The starting design is a 91-residue helical minibinder set against an OmpA family protein from Amaricoccus.

Target: ACKPRRRRLARAPIAFAPGSAELAAESGAVLDEVATALGACPDVALEIGGHTDSEGSESGNQQLSQRRAEAVLAALRERGLALPQATARGYGESRPVADNGTAEGRAQNRRIAFSPLQAEGDEEGSGDGPQ

Starting binder: SLFERLINGFSDPFIRRKLEEVKRKIQKVKEEARKTGDARKGVREARRLVEEFLREMKEYLKGRERGEDIIQIMRWILDNAVDDIQEELEQ

Folding the sequences together gives this model.
């Protein structure tokens, strides 16, 4: 069974250049550790969730967070992971985990979350056939 | 290692030097804990060194646009490094 460091993967602090999806150089160590953890679980179905703080517009943050999640997925694949059941989804500022009124809280909200993929249809739809 | 990969993400000489310093201090704590057999004291001291380092970095990076992002990355990596030390000492 897969045994990644899941609590730390749920709030990976992956940084980007301001206002962009370009990964900051200091994020390389985080991406390396994430790739190692996920490599033990090659068939994991997961969502790569992008999150922003509350600075800027909601629509801008939605678009930015989506692009960032996609960049992270691409970066993990460049490190040799296939991740055939991973998806990338932006949540913008809608799911804060800390106080957006402080710089520290905003930094905690600017994060990538690696979560089990849970779709309504996946479980019920076992996809199949009778429908 | 995690330390080496983290250091390589920074070009700022002050940050690089301080990361090297905390790496050496934590290695000494690990070696001492191995000699005495006291894993809990070793892990506690390593975590204290991490917090001391992060406090200094927070002051150094205070007011910088990406300062808090950098702190979150350092904390995440260093917490993982201490977890690894704990696992090693408790084997």
């Amino acid at each position: 069974a897969c045994k990644p460091r899941r609590r730390r993967l749920a709030r990976a602090p992956i940084a980007f250049a301001p206002g962009s999806a370009e990964l900051a150089a200091e994020s390389g160590a985080v991406l390396d550790e994430v790739a190692t953890a996920l490599g033990a679980c090659p068939d994991v179905a997961l969502e790569i969730g992008g999150h922003t703080d509350s600075e800027g517009s909601e629509s801008g943050n939605q678009q930015l967070s989506q692009r960032r999640a996609e960049a992270v997925l691409a970066a993990l694949r460049e490190r040799g992971l296939a991740l055939p059941q991973a998806t990338a989804r932006g949540y913008g500022e809608s799911r804060p985990v800390a106080d957006n009124g402080t710089a520290e809280g905003r930094a905690q909200n600017r994060r990538i979350a690696f979560s089990p993929l849970q779709a309504e249809g996946d479980e019920e739809g076992s996809g199949d056939g009778p429908q | 290692s995690l330390f080496e990969r983290l250091i390589n993400g920074f070009s700022d000489p002050f940050i690089r030097r301080k990361l090297e310093e905390v790496k050496r201090k934590i290695q000494k704590v690990k070696e001492e804990a191995r000699k005495t057999g006291d894993a809990r004291k070793g892990v506690r001291e390593a975590r204290r060194l991490v917090e001391e380092f992060l406090r200094e970095m927070k002051e150094y990076l205070k007011g910088r646009e990406r300062g808090e992002d950098i702190i979150q990355i350092m904390r995440w990596i260093l917490d993982n490094a201490v977890d690894d030390i704990q696992e090693e000492l408790e084997q």

The binder's fourth helix supplies most of the interface, with Ile73 and Trp76 resting on target Pro13 and Val30 and acidic side chains meeting target arginines. Its first helix lies against the target helix bearing Glu26 and Glu33. All structures, and all verdicts on binding, are computed rather than measured. Each mutant is compared with the parent, the best design so far.

## Mutant 1

Problem: With leucine in place of Gln72 and histidine in place of Ile77, is predicted binding tighter or looser?

Solution: Much looser. Leu72 adds contact with target Gln108, and His77 hydrogen-bonds to target Ala29's backbone. A polar ring may suit the greasy patch there poorly, but neither change is tested alone.

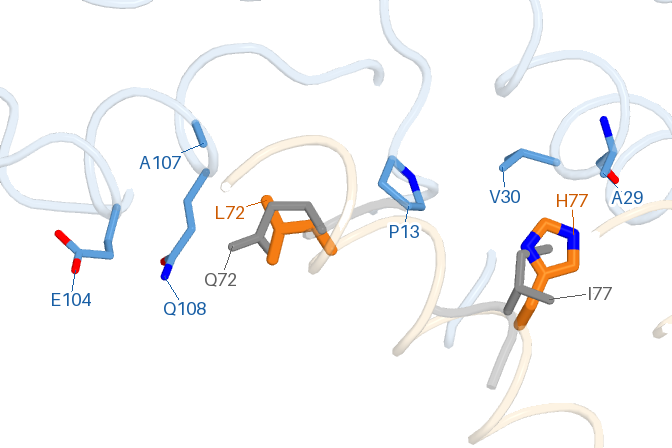
Leu72 and His77 near target Ala29, Val30 and Gln108, with old side chains gray, new ones orange and target residues blue. These views use one predicted model apiece and draw its polar contacts as dashes; the discussion ignores those that don't recur across predictions.

## Mutant 2

Problem: With histidine in place of Arg5 and proline in place of Gln72, would predicted binding suffer?

Solution: Yes. His5 loses the salt bridge to target Asp32. Pro72 shifts from target Ala107 to Pro13 and, lacking a backbone hydrogen-bond donor, may strain the fourth helix.

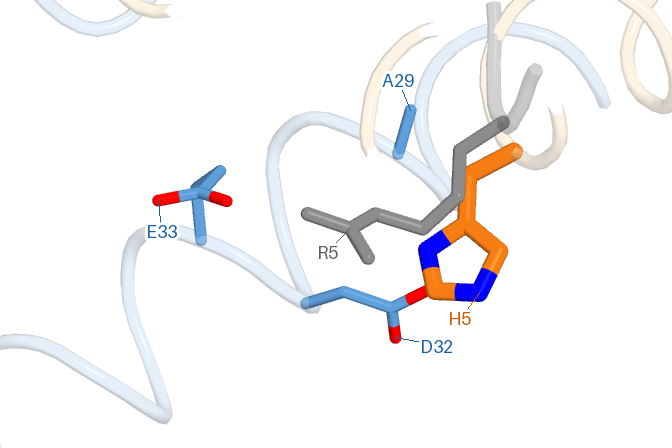
Histidine in place of Arg5, with target Asp32 and Glu33.

## Mutant 3

Problem: Would glutamate in place of Leu2 and asparagine in place of Gly9 hurt the modelled grip?

Solution: Yes. Glu2 pairs with target Arg6 but puts negative charge beside target Glu33, where leucine packed. Repulsion may outweigh Asn9's new hydrogen bond to target Ala29's backbone.

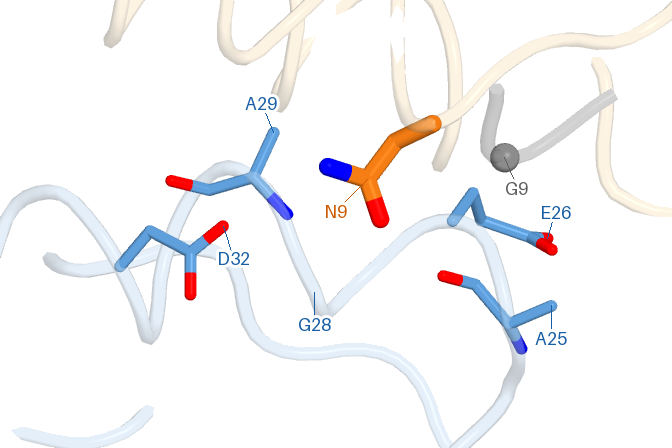
Asparagine in place of Gly9, with target Glu26 and Ala29.

## Mutant 4

Problem: Does glutamine in place of Leu2, with leucine in place of Phe10, tighten or loosen predicted binding?

Solution: It loosens it greatly. Gln2 still touches target Glu33, but Leu10 loses the ring's contact with target Glu26. Both changes remove nonpolar surface, a plausible cost.

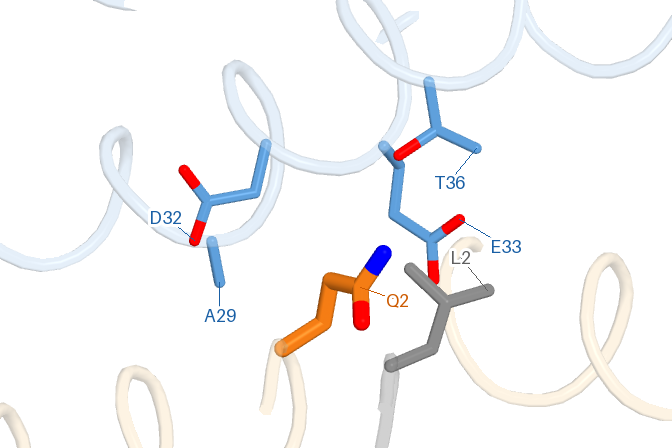
Glutamine in place of Leu2 near target Glu33, with the old binder laid onto the new pose.

## Mutant 5

Problem: Given phenylalanine in place of Glu68 and glutamate in place of Asp69, would computed binding suffer?

Solution: No, it improves, and this becomes the parent. Phe68 adds target Ala107 to its contacts and removes an acid from beside target Glu104. The longer Glu69 keeps the salt bridge to target Arg110 and reaches Ala15. Either could help.

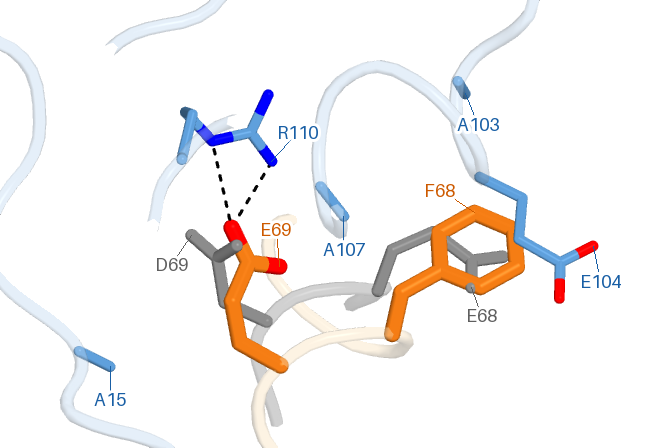
Phe68 and Glu69 with target Ala15, Glu104, Ala107 and Arg110.

## Mutant 6

Problem: Would aspartate in place of Glu65 and leucine in place of Ile77 weaken the predicted hold?

Solution: No, it holds steady, so the parent stays. Loop position 65 only grazed the target, and Leu77 covers target Ala29 and Val30 as the similarly greasy isoleucine did.

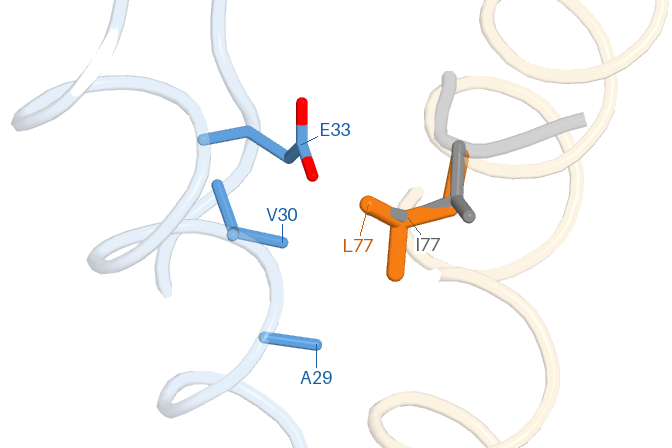
Leucine in place of Ile77, with target Ala29 and Val30.

## Mutant 7

Problem: With alanine in place of Leu2 and aspartate in place of Glu69, is modelled binding stronger or weaker?

Solution: Weaker. Ala2 hardly reaches target Glu33, and Asp69 loses the bridge to target Arg110. Aspartate makes that bridge in the starting design, so length alone cannot explain its loss.

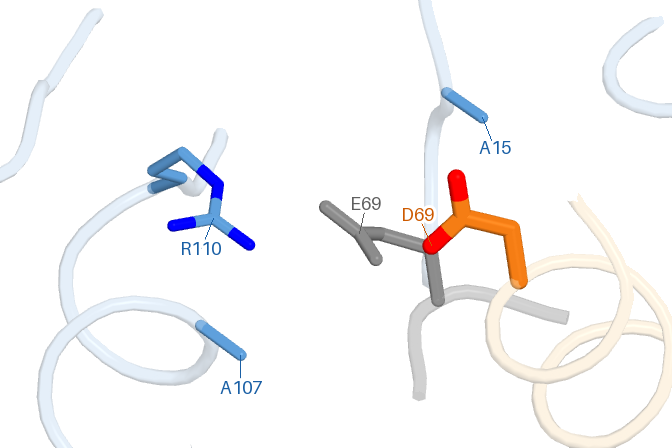
Aspartate in place of Glu69, with target Ala15 and Arg110.

## Mutant 8

Problem: Would predicted binding suffer with arginine in place of Lys28, methionine in place of Ala46, lysine in place of Ile70 and valine in place of Ile77?

Solution: No, it improves, and all four carry forward. Arg28 and Met46 lie off the interface, while Val77 only brushes target Ala29 and Val30. Lys70 still packs against target Glu26, now with a complementary charge, and binder Gly9 gains a backbone hydrogen bond to that residue. No single change can be credited.

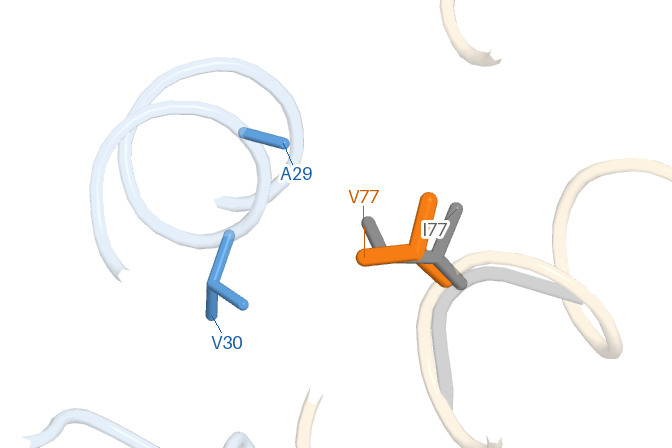
Valine in place of Ile77, with target Ala29 and Val30.

## Mutant 9

Problem: Would aspartate in place of Glu69, histidine in place of Lys70, phenylalanine in place of Gln72 and glutamate in place of Asp79 hurt the computed grip?

Solution: Yes. His70 hydrogen-bonds to target Glu26, Phe72 adds packing and Glu79 pairs with target Arg8. However, Asp69 loses target Ala15, and binder Phe68 loses target Ala107. The contacts give no clear explanation.

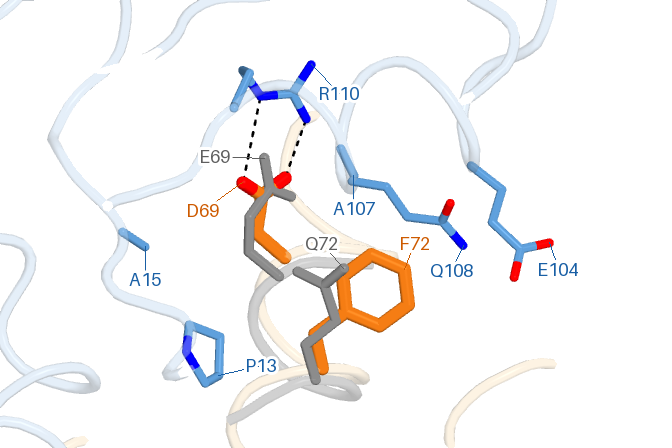
Phe72 and Asp69 with target Pro13, Ala15, Ala107 and Arg110.

## Mutant 10

Problem: Is predicted binding tighter or looser with leucine in place of Phe68 and tyrosine in place of Asp83?

Solution: Neither, and the parent stays. Leu68 keeps the same contacts, suggesting a ring is unnecessary. Tyr83 trades salt bridges with target Arg7 and Arg8 for packing on Arg7, while binder Asp84 picks up target Arg8, perhaps compensating.

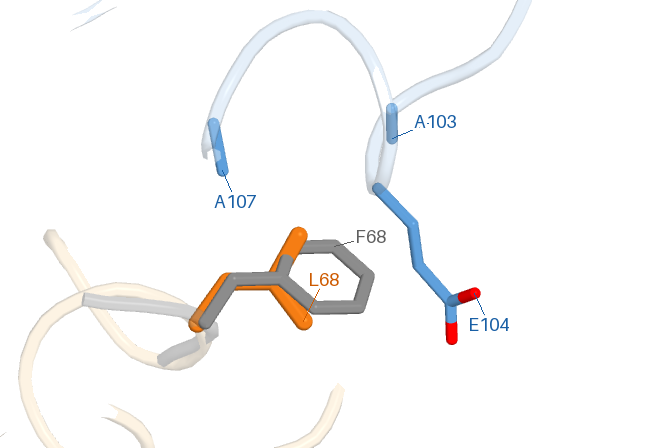
Leucine in place of Phe68, with target Ala103, Glu104 and Ala107.

## Mutant 11

Problem: With isoleucine in place of Arg5 and arginine in place of Glu69, would modelled binding suffer?

Solution: Yes, severely. Ile5 forfeits salt bridges to target Asp32 and Glu33, and Arg69 forfeits the one to target Arg110. Its new hydrogen bonds to the target backbone apparently cannot compensate.

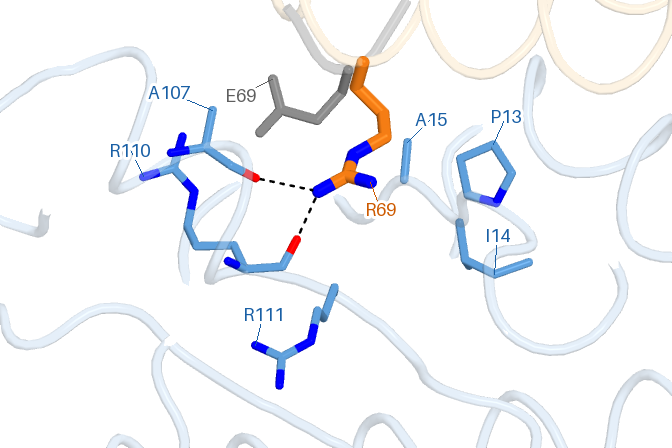
Arginine in place of Glu69, with target Ala15, Ala107 and Arg110.

## Mutant 12

Problem: Would tyrosine in place of Arg66 and threonine in place of Trp76 weaken the predicted hold?

Solution: Yes. Tyr66 gives up the salt bridge to target Glu26. Tryptophan spanned target Arg8, Ala12, Pro13, Val30 and Glu33 and hydrogen-bonded to Arg8's backbone, whereas the small threonine touches only target Arg11 and Pro13.

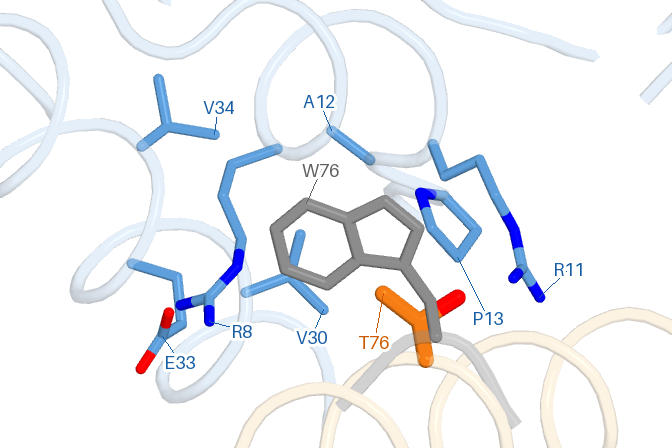
Threonine in place of Trp76, with target Arg8, Pro13 and Val30.

## Mutant 13

Problem: Does aspartate in place of Glu65, with methionine in place of Asp79, raise or lower computed affinity?

Solution: Neither, so the parent stays. The old side chains merely skimmed target Pro18 and Arg8, respectively, so there is probably little to lose.

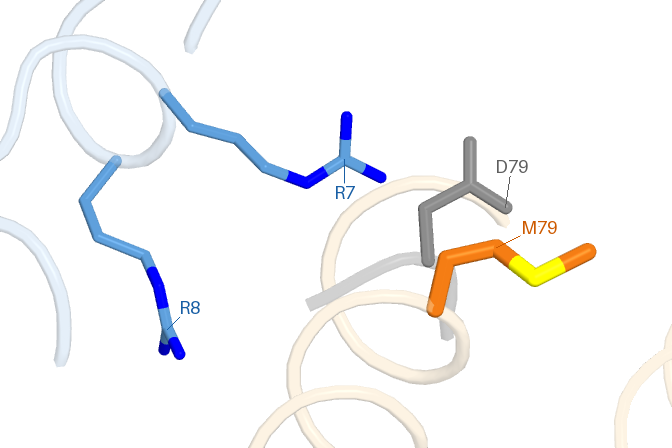
Methionine in place of Asp79, with target Arg7 and Arg8.

## Mutant 14

Problem: Would predicted binding suffer with asparagine in place of Arg5, lysine in place of Gly9, histidine in place of Gln72 and histidine in place of Ile73?

Solution: Yes, greatly. Asn5 loses both salt bridges, and His73 loses target Glu26 and Val30. Lys9 pairs with target Glu26, but binder Phe10 and Arg66 let go of it. His72's hydrogen bond to target Arg11's backbone seems a poor return.

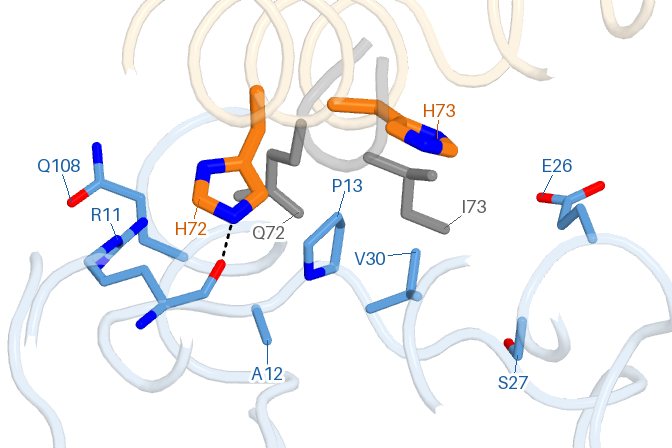
His72 and His73 with target Arg11, Pro13, Glu26 and Val30.

## Mutant 15

Problem: Would phenylalanine in place of Ile73 and glutamate in place of Asp83 hurt the modelled grip?

Solution: Yes, badly. Phe73 keeps isoleucine's partners, but binder Leu6, Gly9 and Phe10 lose target contacts, suggesting the ring wedges them away. Glu83 retains target Arg7 but loses Arg8, which binder Asp84 takes up.

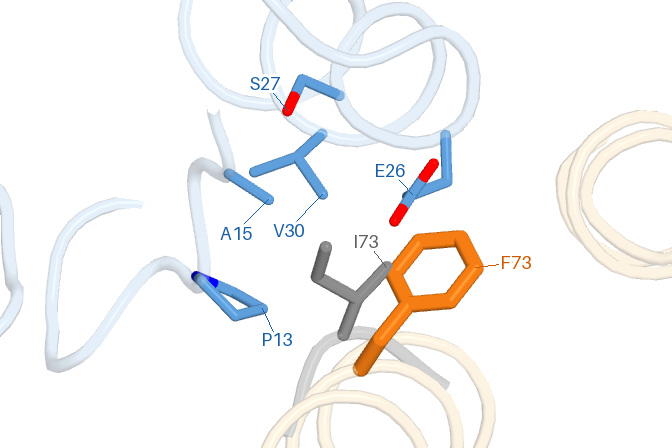
Phenylalanine in place of Ile73, with target Pro13, Glu26 and Val30.

## Mutant 16

Problem: With isoleucine in place of Trp76 and aspartate in place of Asn80, is predicted binding tighter or looser?

Solution: Looser. Ile76 loses the backbone hydrogen bond and keeps only target Arg8 and Pro13. Asp80 pairs with target Arg8 but also sits against target Glu33, which probably repels it.

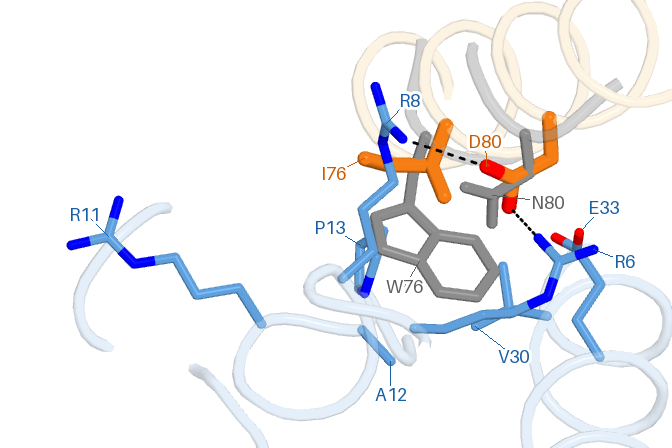
Ile76 and Asp80 with target Arg8, Pro13 and Glu33.

## Mutant 17

Problem: Would computed binding suffer with isoleucine in place of Leu2, alanine in place of Gly9, aspartate in place of Asn80 and arginine in place of Glu87?

Solution: Yes. Ile2 and Ala9 add packing, but position 9 loses its backbone hydrogen bond. Asp80 loses target Arg8 while facing target Glu33, and Arg87 drops the salt bridge to target Arg5.

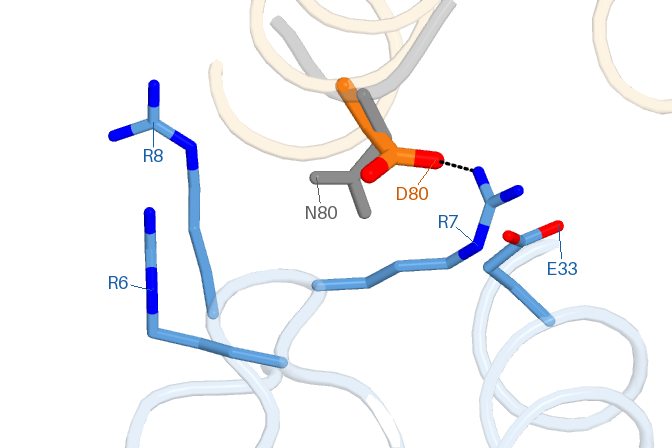
Aspartate in place of Asn80, with target Arg8 and Glu33.

## What the target wants

The best design by prediction is mutant 8, which also carries Phe68 and Glu69 from mutant 5.

Final binder: SLFERLINGFSDPFIRRKLEEVKRKIQRVKEEARKTGDARKGVREMRRLVEEFLREMKEYLKGRERGFEKIQIMRWVLDNAVDDIQEELEQ

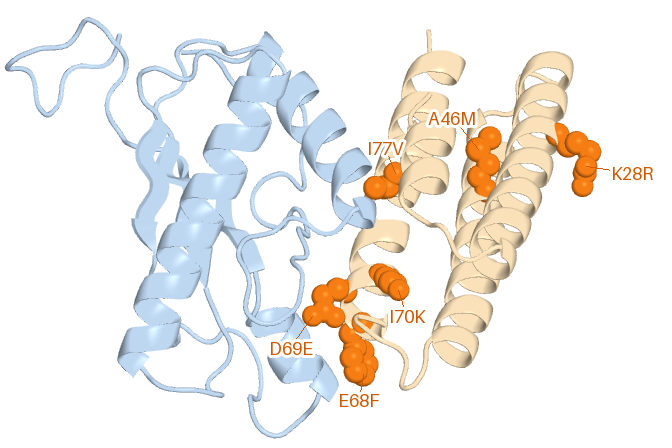
The final complex, with the target pale blue, the binder pale orange and side chains that differ from the start as orange spheres.

Because changes come in groups, each preference is an inference. The predictions favor Ile73 and a broad Trp76 over target Pro13 and Val30, phenylalanine or leucine at binder position 68, and a modest aliphatic side chain at 77. Binder Leu2, Gly9 and Phe10 appear worth keeping.

They also favor matched charges: binder Arg5 for target Asp32 and Glu33, binder Arg66 and Lys70 near target Glu26, and binder Glu69 for target Arg110. Binder positions 65 and 79 look tolerant. The predictions disfavor rings at 73, smaller side chains at 76, arginine at 69, and acids at 2 or 80 beside target Glu33.